# Substitutions in a nanobody against Entamoeba ribosomal protein S12

Target, the putative 40S ribosomal protein S12 from Entamoeba: MSGGDVETFENAQAVVEELSQELKDIKAILYQARAQNALTKGIRQCLKVIEAKKALYCFIAEDCDNDKYTGLLKAICKEQGVKIVMVPQKIQLGEWTNQCKIRDGAAVRIAKCSCAIVGCNIKFTDEVKRLNKRTN

Starting nanobody, numbered sequentially along the chain: QVQLVESGGGLVQAGGSLRLSCAASGSISVFSRMGWYRQAPGKQRELVATINYYGSIKYADSVKGRFTISRDNAKNTVYLQMNSLKPEDTAVYYCRHYYSLFYPEEDYWGQGTQVTVSS

Co-folded model of the target and the binder:
């Protein structure tokens, strides 16, 4: 029985692999939005969606390098009543909003993303419902 | 609610070192950012350093190269190592914790710890 080595490795993996429920929900929502054509990226397209009153959530990376870009989005979202959800890392947001090739279990090119909008046309799954409860 | 307990302040000669600690109580999330601000008498409170759960750090220009912020997520504690201290570093140092899942963030502040650097 080689359970000692495997158990030790599995225990370390379980501890390292832990995502908070909030991050699990955000990941799922972004994947759902991609699949449902409810995801918008790019400043000009995001502004159009916000002004059209079609934005449910605006996701912004906390460690974004472009403060003017994120500052503009925050101001417009506040003005229009769009809920802003912060994602701790732009690499997380990039992985969850972009198609990227996976090699050896990791993305070959890490696409960084500073912001993304999830539209109101998204299906209200359990993940969306949970996130919506937290905003209220 | 998050309660913050600072420690490690005191009196030190110029050129010396101090290490501040701030332990946060309550549930901690990956959306937590913690850091240090300082306020000298008659001046506005200013940023010193912040660090988020994943180790993304910001420093004020006046402390780069001399101060190092670090975080132990298991202990829910942030540290500020202050080296090469100068009299102008004299201030009350406040620990700040903010929860950033939603903008605008929820803020929590410690009561502050005095750092005095004598010439």
């Amino acid at each position: 029985m080689s359970g000692g080595d495997v158990e030790t490795f599995e225990n370390a993996q379980a501890v390292v692999e832990e995502l908070s429920q909030e991050l699990k929900d955000i990941k799922a929502i972004l994947y759902q939005a991609r699949a449902q054509n409810a995801l918008t990226k790019g400043i000009r397209q995001c502004l159009k969606v916000i002004e059209a009153k079609k934005a449910l959530y605006c996701f912004i990376a906390e460690d974004c390098d472009n403060d003017k870009y994120t500052g503009l989005l925050k101001a417009i979202c506040k003005e229009q009543g769009v809920k802003i959800v912060m994602v701790p890392q732009k690499i997380q947001l990039g992985e969850w909003t972009n198609q990227c090739k996976i090699r050896d279990g990791a993305a070959v090119r890490i696409a960084k993303c500073s912001c993304a909008i999830v539209g109101c046309n998204i299906k209200f799954t359990d993940e969306v419902k949970r996130l919506n409860k937290r905003t209220n | 609610q998050v309660q913050l307990v600072e420690s490690g302040g005191g009196l030190v000669q110029a050129g010396g070192s101090l290490r501040l600690s701030c332990a946060a109580s309550g549930s901690i999330s990956v959306f937590s950012r913690m850091g240090w601000y300082r306020q000298a008498p008659g001046k506005q409170r200013e940023l010193v350093a912040t660090i988020n759960y994943y180790g993304s750090i910001k420093y004020a220009d006046s402390v780069k190269g001399r101060f190092t912020i670090s975080r132990d997520n298991a202990k829910n504690t942030v540290y500020l190592q202050m080296n090469s201290l100068k009299p102008e570093d004299t201030a009350v140092y406040y620990c700040r914790h903010y929860y950033s899942l939603f903008y605008p963030e929820e803020d929590y502040w410690g009561q502050g710890t005095q750092v005095t650097v004598s010439s």

All structures and binding outcomes here are predictions from computer models of the complex, not measurements.

## 1. Val30Met and Arg33Tyr

The first candidate changed two CDR1 residues of the binder, with Val30Met and Arg33Tyr. Val30 had rested against the target's helical Leu23, and Arg33 had formed a salt bridge with its loop residue Glu62.

The calculation strongly disfavored the pair relative to the starting design, the current lead, and gave no reliable binding geometry. Tyrosine cannot replace arginine's charge, and methionine is longer than valine, so either could have been responsible.

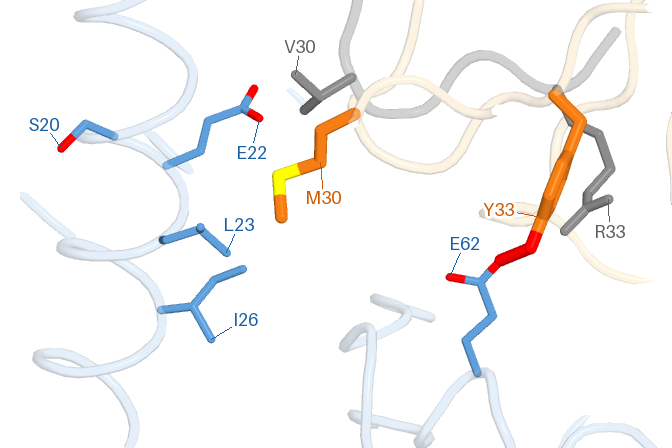
Val30Met and Arg33Tyr near target Leu23 and Glu62, with old side chains gray, new ones orange and target residues blue. The close-ups each come from a single predicted structure, whose polar contacts are dashed; the description keeps to bonds found in a majority of the models.

## 2. Phe102Ser and Tyr103Asp

In CDR3, Phe102Ser was combined with Tyr103Asp. Phe102 had lain against target Val85, Leu131, Arg134 and Thr135. Tyr103 had touched Lys74, Ile84 and Met86, and shared a backbone hydrogen bond with Ile84.

This candidate was disfavored, and its placement was uncertain. Two small polar side chains probably covered much less nonpolar surface than the rings had.

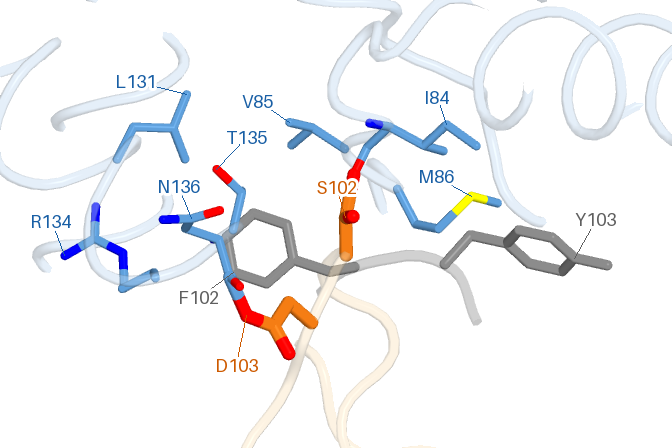
Phe102Ser and Tyr103Asp with target Ile84, Val85, Met86, Leu131 and Arg134.

## 3. Asn52Ala

Asn52Ala shortened a CDR2 side chain that had hydrogen-bonded to the backbone of target Pro88.

On its own, this substitution was heavily disfavored, leaving no dependable model of the complex. Alanine's methyl group cannot hydrogen-bond, so the amide may have helped position CDR2 against the target loop.

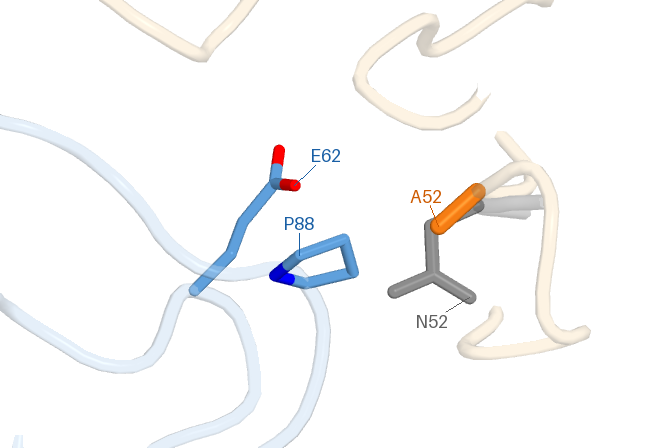
Asn52Ala beside target Glu62 and Pro88.

## 4. Val30Arg

Val30Arg put a long, charged side chain where the binder's valine had met target Leu23.

The calculation strongly disfavored it and could not place the nanobody convincingly. A leucine offers nothing to offset a charge, which suggests that a compact nonpolar residue suited this spot better.

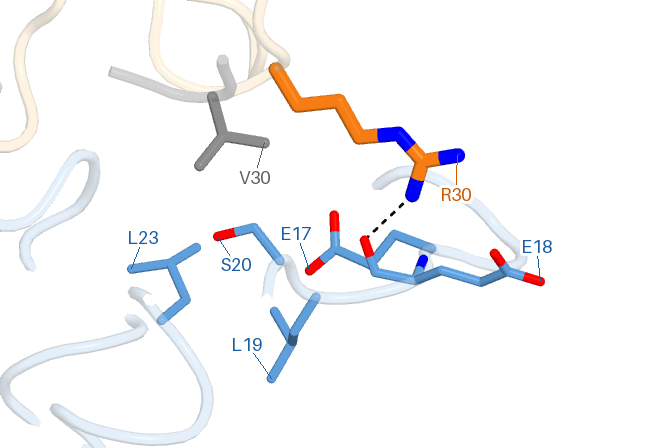
Val30Arg near target Glu18, Leu19 and Leu23.

## 5. Phe31Ile and Tyr103Phe

Phe31Ile replaced a CDR1 ring that had contacted target Glu22, Leu23, Ile26 and Pro88. Tyr103Phe removed the hydroxyl from the CDR3 residue beside Lys74, Ile84 and Met86.

Together they were sharply disfavored, with no well-defined complex. Isoleucine may have lacked the flat face needed between helix and loop, though the lost hydroxyl could also have contributed.

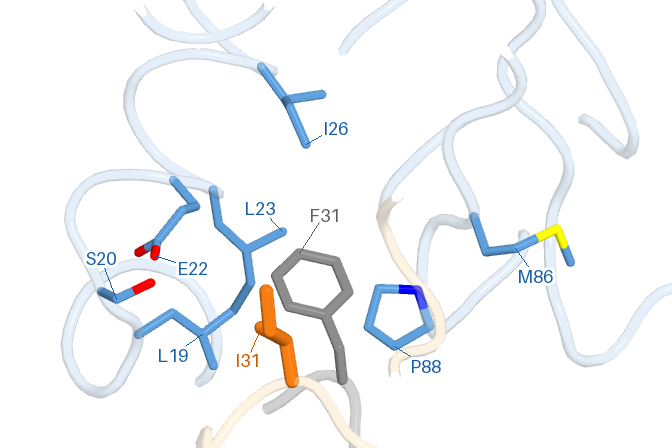
Phe31Ile among target Glu22, Leu23, Ile26 and Pro88.

## 6. Tyr54Ala

Tyr54Ala removed a CDR2 ring that had lain against target Pro88 and Gln89 and hydrogen-bonded to Gln92.

The substitution was disfavored, and the binding geometry became uncertain. Aromatic rings stack well against proline, and alanine presumably gave up both that contact and the hydrogen bond.

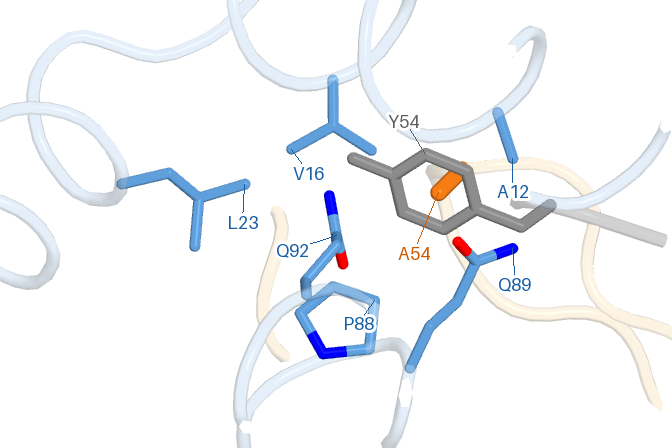
Tyr54Ala near target Pro88, Gln89 and Gln92.

## 7. Ser56Tyr

Ser56Tyr enlarged a CDR2 residue that had only grazed target Asp63.

The calculation favored this candidate, which became the current lead. Tyr56 settled against Asp63, and the binder's Asn52 gained contact with Glu62. The ring probably spanned a gap that serine had left open, while its hydroxyl suited the acidic loop.

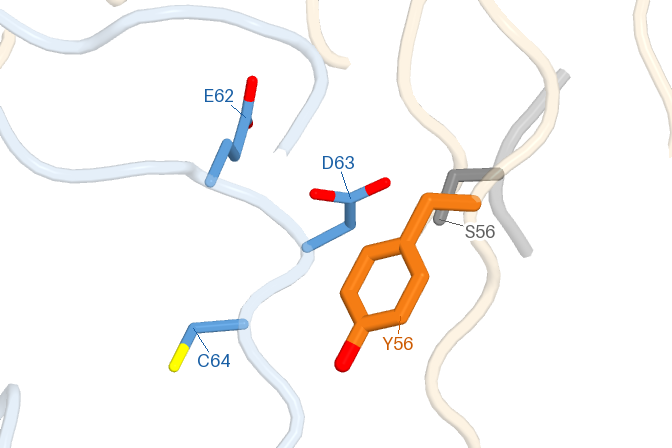
Ser56Tyr beside target Glu62, Asp63 and Cys64.

## 8. Ser100Tyr and Tyr103Gln

Two CDR3 substitutions came next, Ser100Tyr and Tyr103Gln. Ser100 had brushed target Glu62 and Met86, while Tyr103 had contacted Lys74, Ile84 and Met86, with a backbone hydrogen bond to Ile84.

The pair was favored, and both joined Tyr56 in the current lead. Tyr100 fitted against Glu62, Met86 and Pro88. Gln103 kept only its packing with Ile84, and Asn52 no longer pressed against Glu62. The new ring plausibly outweighed these losses, but the candidate did not separate the two effects.

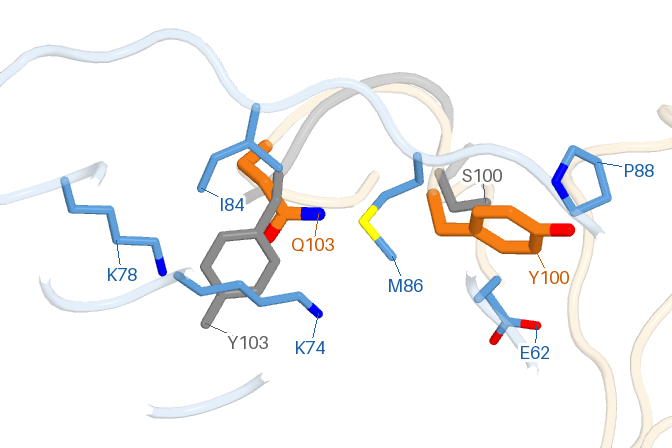
Ser100Tyr and Tyr103Gln with target Glu62, Lys74, Ile84, Met86 and Pro88.

## 9. Phe31Tyr and Tyr100Ser

Phe31Tyr added a hydroxyl to the binder ring lying against target Glu22, Leu23, Ile26 and Pro88. Tyr100Ser restored the original serine where tyrosine had contacted Glu62, Met86 and Pro88.

This combination was strongly disfavored and yielded no trustworthy arrangement. The hydroxyl may have crowded a largely nonpolar site, or serine may have left Met86 poorly covered now that Tyr103 was also gone.

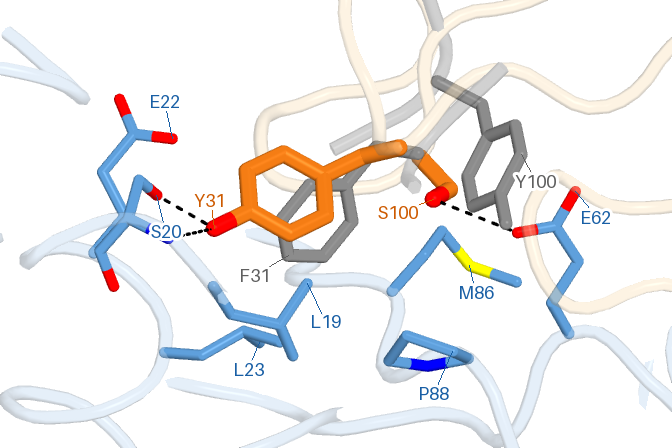
Phe31Tyr and Tyr100Ser near target Glu22, Leu23, Glu62, Met86 and Pro88.

## 10. Asn52Leu and Leu101Asp

Asn52Leu altered a CDR2 residue that, in the current lead, hydrogen-bonded to target Glu62 and the Pro88 backbone. Leu101Asp altered a CDR3 residue that touched Glu22 and shared a backbone hydrogen bond with Met86.

The calculation heavily disfavored the pair, leaving the nanobody's position unresolved. Leucine cannot make the amide's hydrogen bonds, and aspartate would bring a like charge toward Glu22. Either was a plausible cause.

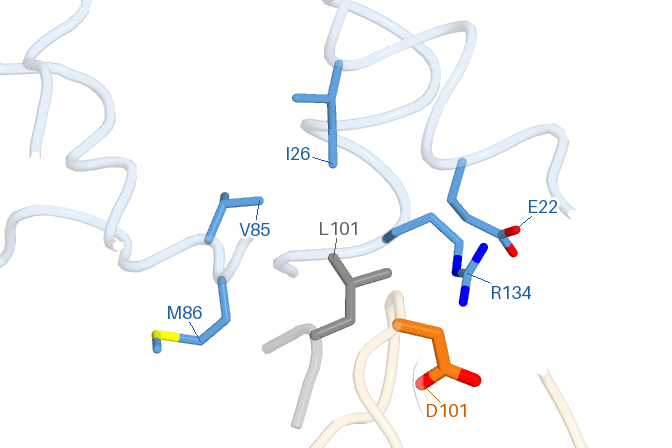
Leu101Asp, laid onto the earlier design's pose, near target Glu22, Val85 and Met86.

## 11. Tyr54Leu and Phe102Asn

Tyr54Leu and Phe102Asn each replaced a binder ring. Tyr54 had engaged target Pro88, Gln89 and Gln92, and Phe102 had covered Val85, Leu131, Arg134 and Thr135.

The candidate was strongly disfavored, and no credible complex emerged. Leucine could not keep the Gln92 hydrogen bond, while asparagine was probably too small and polar for the patch around Val85 and Leu131. Their separate costs remained unknown.

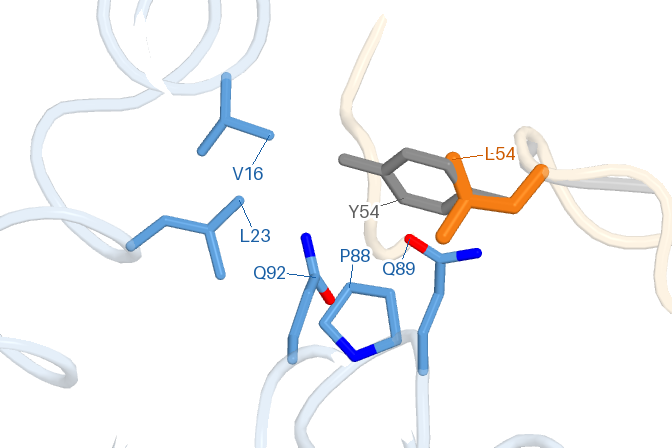
Tyr54Leu, laid onto the earlier design's pose, near target Pro88, Gln89 and Gln92.

## 12. Phe31Arg

Phe31Arg introduced a positive charge where the binder's ring had met target Glu22, Leu23, Ile26 and Pro88.

It was sharply disfavored, without a reliable docking arrangement. Although Glu22 offered a possible charge partner, the other three neighbors are nonpolar, and covering them apparently mattered more.

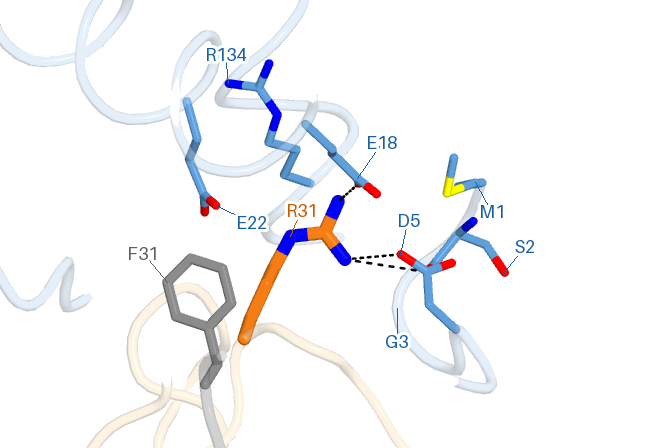
Phe31Arg with target Asp5, Glu18, Glu22 and Arg134.

## 13. Phe31Leu and Tyr54Asn

Phe31Leu and Tyr54Asn changed two binder rings that both touched target Pro88. Phe31 had also reached Glu22, Leu23 and Ile26, and Tyr54 had reached Gln89 and Gln92.

The calculation strongly disfavored this candidate and left its orientation in doubt. Leucine stayed hydrophobic and asparagine could still hydrogen-bond, so the size and shape of one or both rings may have been what was missing.

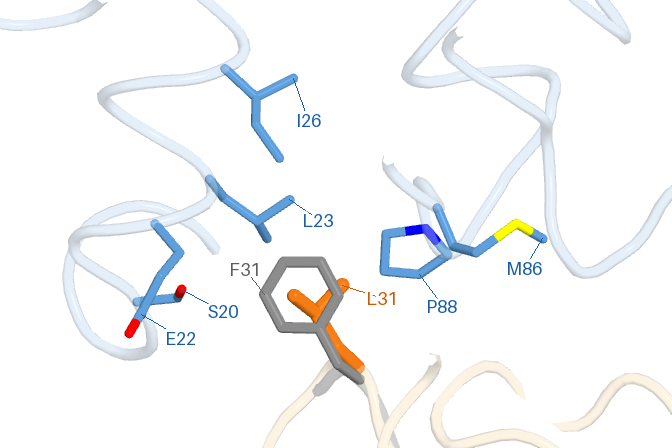
Phe31Leu, laid onto the earlier design's pose, among target Glu22, Leu23, Ile26 and Pro88.

## 14. Val30Ile and Tyr100Ser

Val30Ile added one carbon to the binder residue beside target Leu23. Tyr100Ser removed the ring that contacted Glu62, Met86 and Pro88.

The pair was heavily disfavored, and no placement was dependable. Tyr100Ser had also appeared in candidate 9, making the missing ring a reasonable suspect, although crowding by isoleucine could not be excluded.

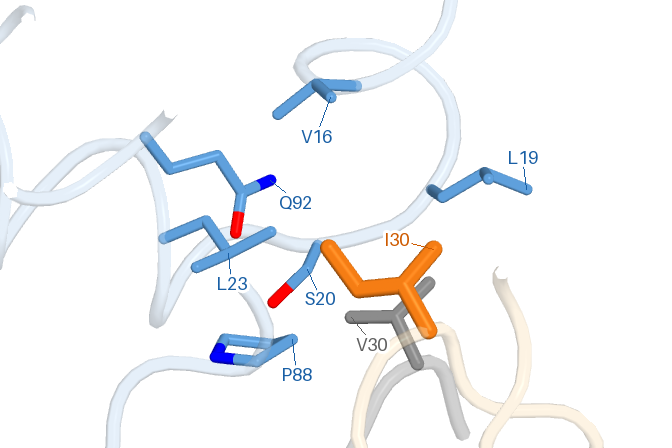
Val30Ile, laid onto the earlier design's pose, near target Leu19, Ser20 and Leu23.

## 15. Val30Arg and Phe31Leu

Val30Arg and Phe31Leu changed adjacent CDR1 residues. Both had touched target Leu23, with Phe31 also contacting Glu22, Ile26 and Pro88.

This candidate was strongly disfavored and had no clear binding mode. Val30Arg alone had been costly in the starting design, probably by bringing charge to a nonpolar surface, so the result said little about Leu31 itself.

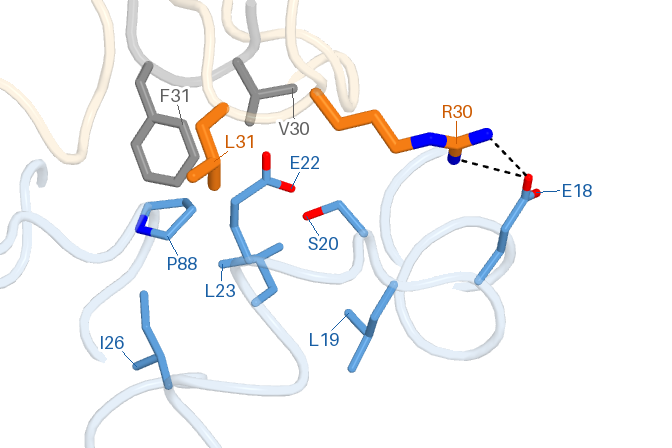
Val30Arg and Phe31Leu near target Leu19, Glu22, Leu23, Ile26 and Pro88.

## 16. Tyr98Thr

Tyr98Thr shrank a CDR3 residue that had made only marginal contact with target Glu62.

The calculation strongly favored it, and it was carried into the current lead. Thr98 had no persistent contact with the target, and the binder's Asn52 lost its hydrogen bond to Glu62. These contacts did not explain the gain. The smaller, beta-branched residue might have helped CDR3 settle, but that is conjecture.

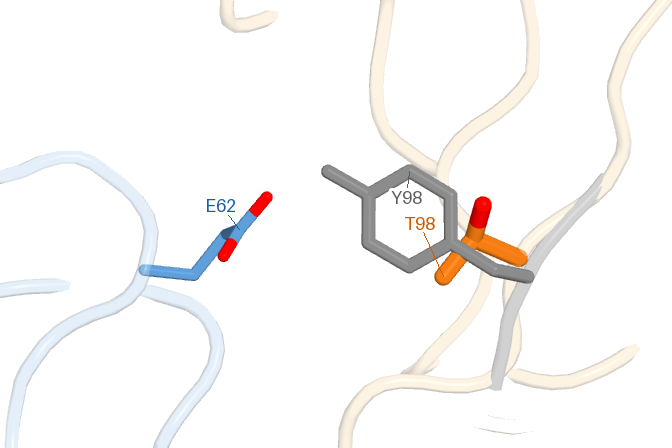
Tyr98Thr near target Glu62.

## 17. Tyr100Arg

Tyr100Arg placed a positive side chain where the binder's ring had lain against target Glu62, Met86 and Pro88.

The substitution was strongly disfavored. Arg100 touched Glu62 and formed a salt bridge with it, but lost Met86 and Pro88 and came close to the like-charged Lys74. The binder's Asn52 regained contact with Glu62 and hydrogen bonds to it and the Pro88 backbone. The added polar interactions apparently could not make up for lost nonpolar packing and possible repulsion.

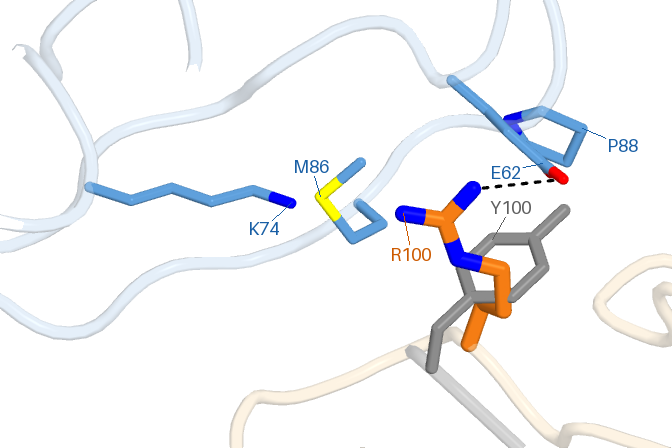
Tyr100Arg with target Glu62, Lys74, Met86 and Pro88.

## The resulting design

Candidate 16 was the best overall, carrying Ser56Tyr, Tyr98Thr, Ser100Tyr and Tyr103Gln. The calculation strongly favored it over the starting nanobody and modeled its interface with confidence.

Final sequence: QVQLVESGGGLVQAGGSLRLSCAASGSISVFSRMGWYRQAPGKQRELVATINYYGYIKYADSVKGRFTISRDNAKNTVYLQMNSLKPEDTAVYYCRHTYYLFQPEEDYWGQGTQVTVSS

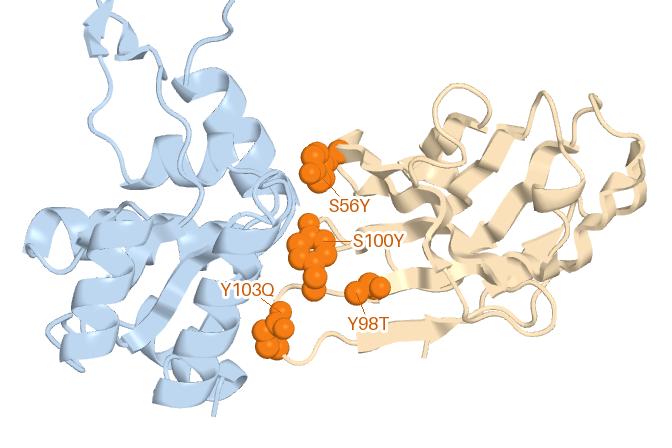
The final complex, with the target pale blue, the binder pale orange and side chains that differ from the start as orange spheres.

## What this target wants from a binder

The predictions favor nonpolar coverage of the target's helical Leu19, Leu23 and Ile26, supplied by the binder's compact Val30 and aromatic Phe31. They also favor rings around target Pro88: Phe31, Tyr100, which also covers Met86, and Tyr54, which hydrogen-bonds to Gln92. At the acidic loop, the final model has Tyr56 lying against Asp63 and hydrogen-bonding to Asp65, and Arg33 forming a salt bridge with Glu62.

Along the target strand, the favored design keeps Leu101, whose backbone bonds to Met86, and Phe102, which covers Val85 and Leu131. These two and Arg33 were changed only in pairs, so their individual importance is less certain. Glutamine was accommodated at binder position 103 alongside Tyr100, and threonine was preferred to tyrosine at 98. Asn52 appears worth keeping despite its variable contacts. The binder's Glu105 sits near the like-charged Glu62, but no substitution tested it.

The predictions argue against arginine at binder positions 30, 31 and 100, alanine at 52 and 54, and, more tentatively, small polar residues at 102. Even beside a target glutamate, they favor keeping a well-fitted ring over trading it for a positive charge.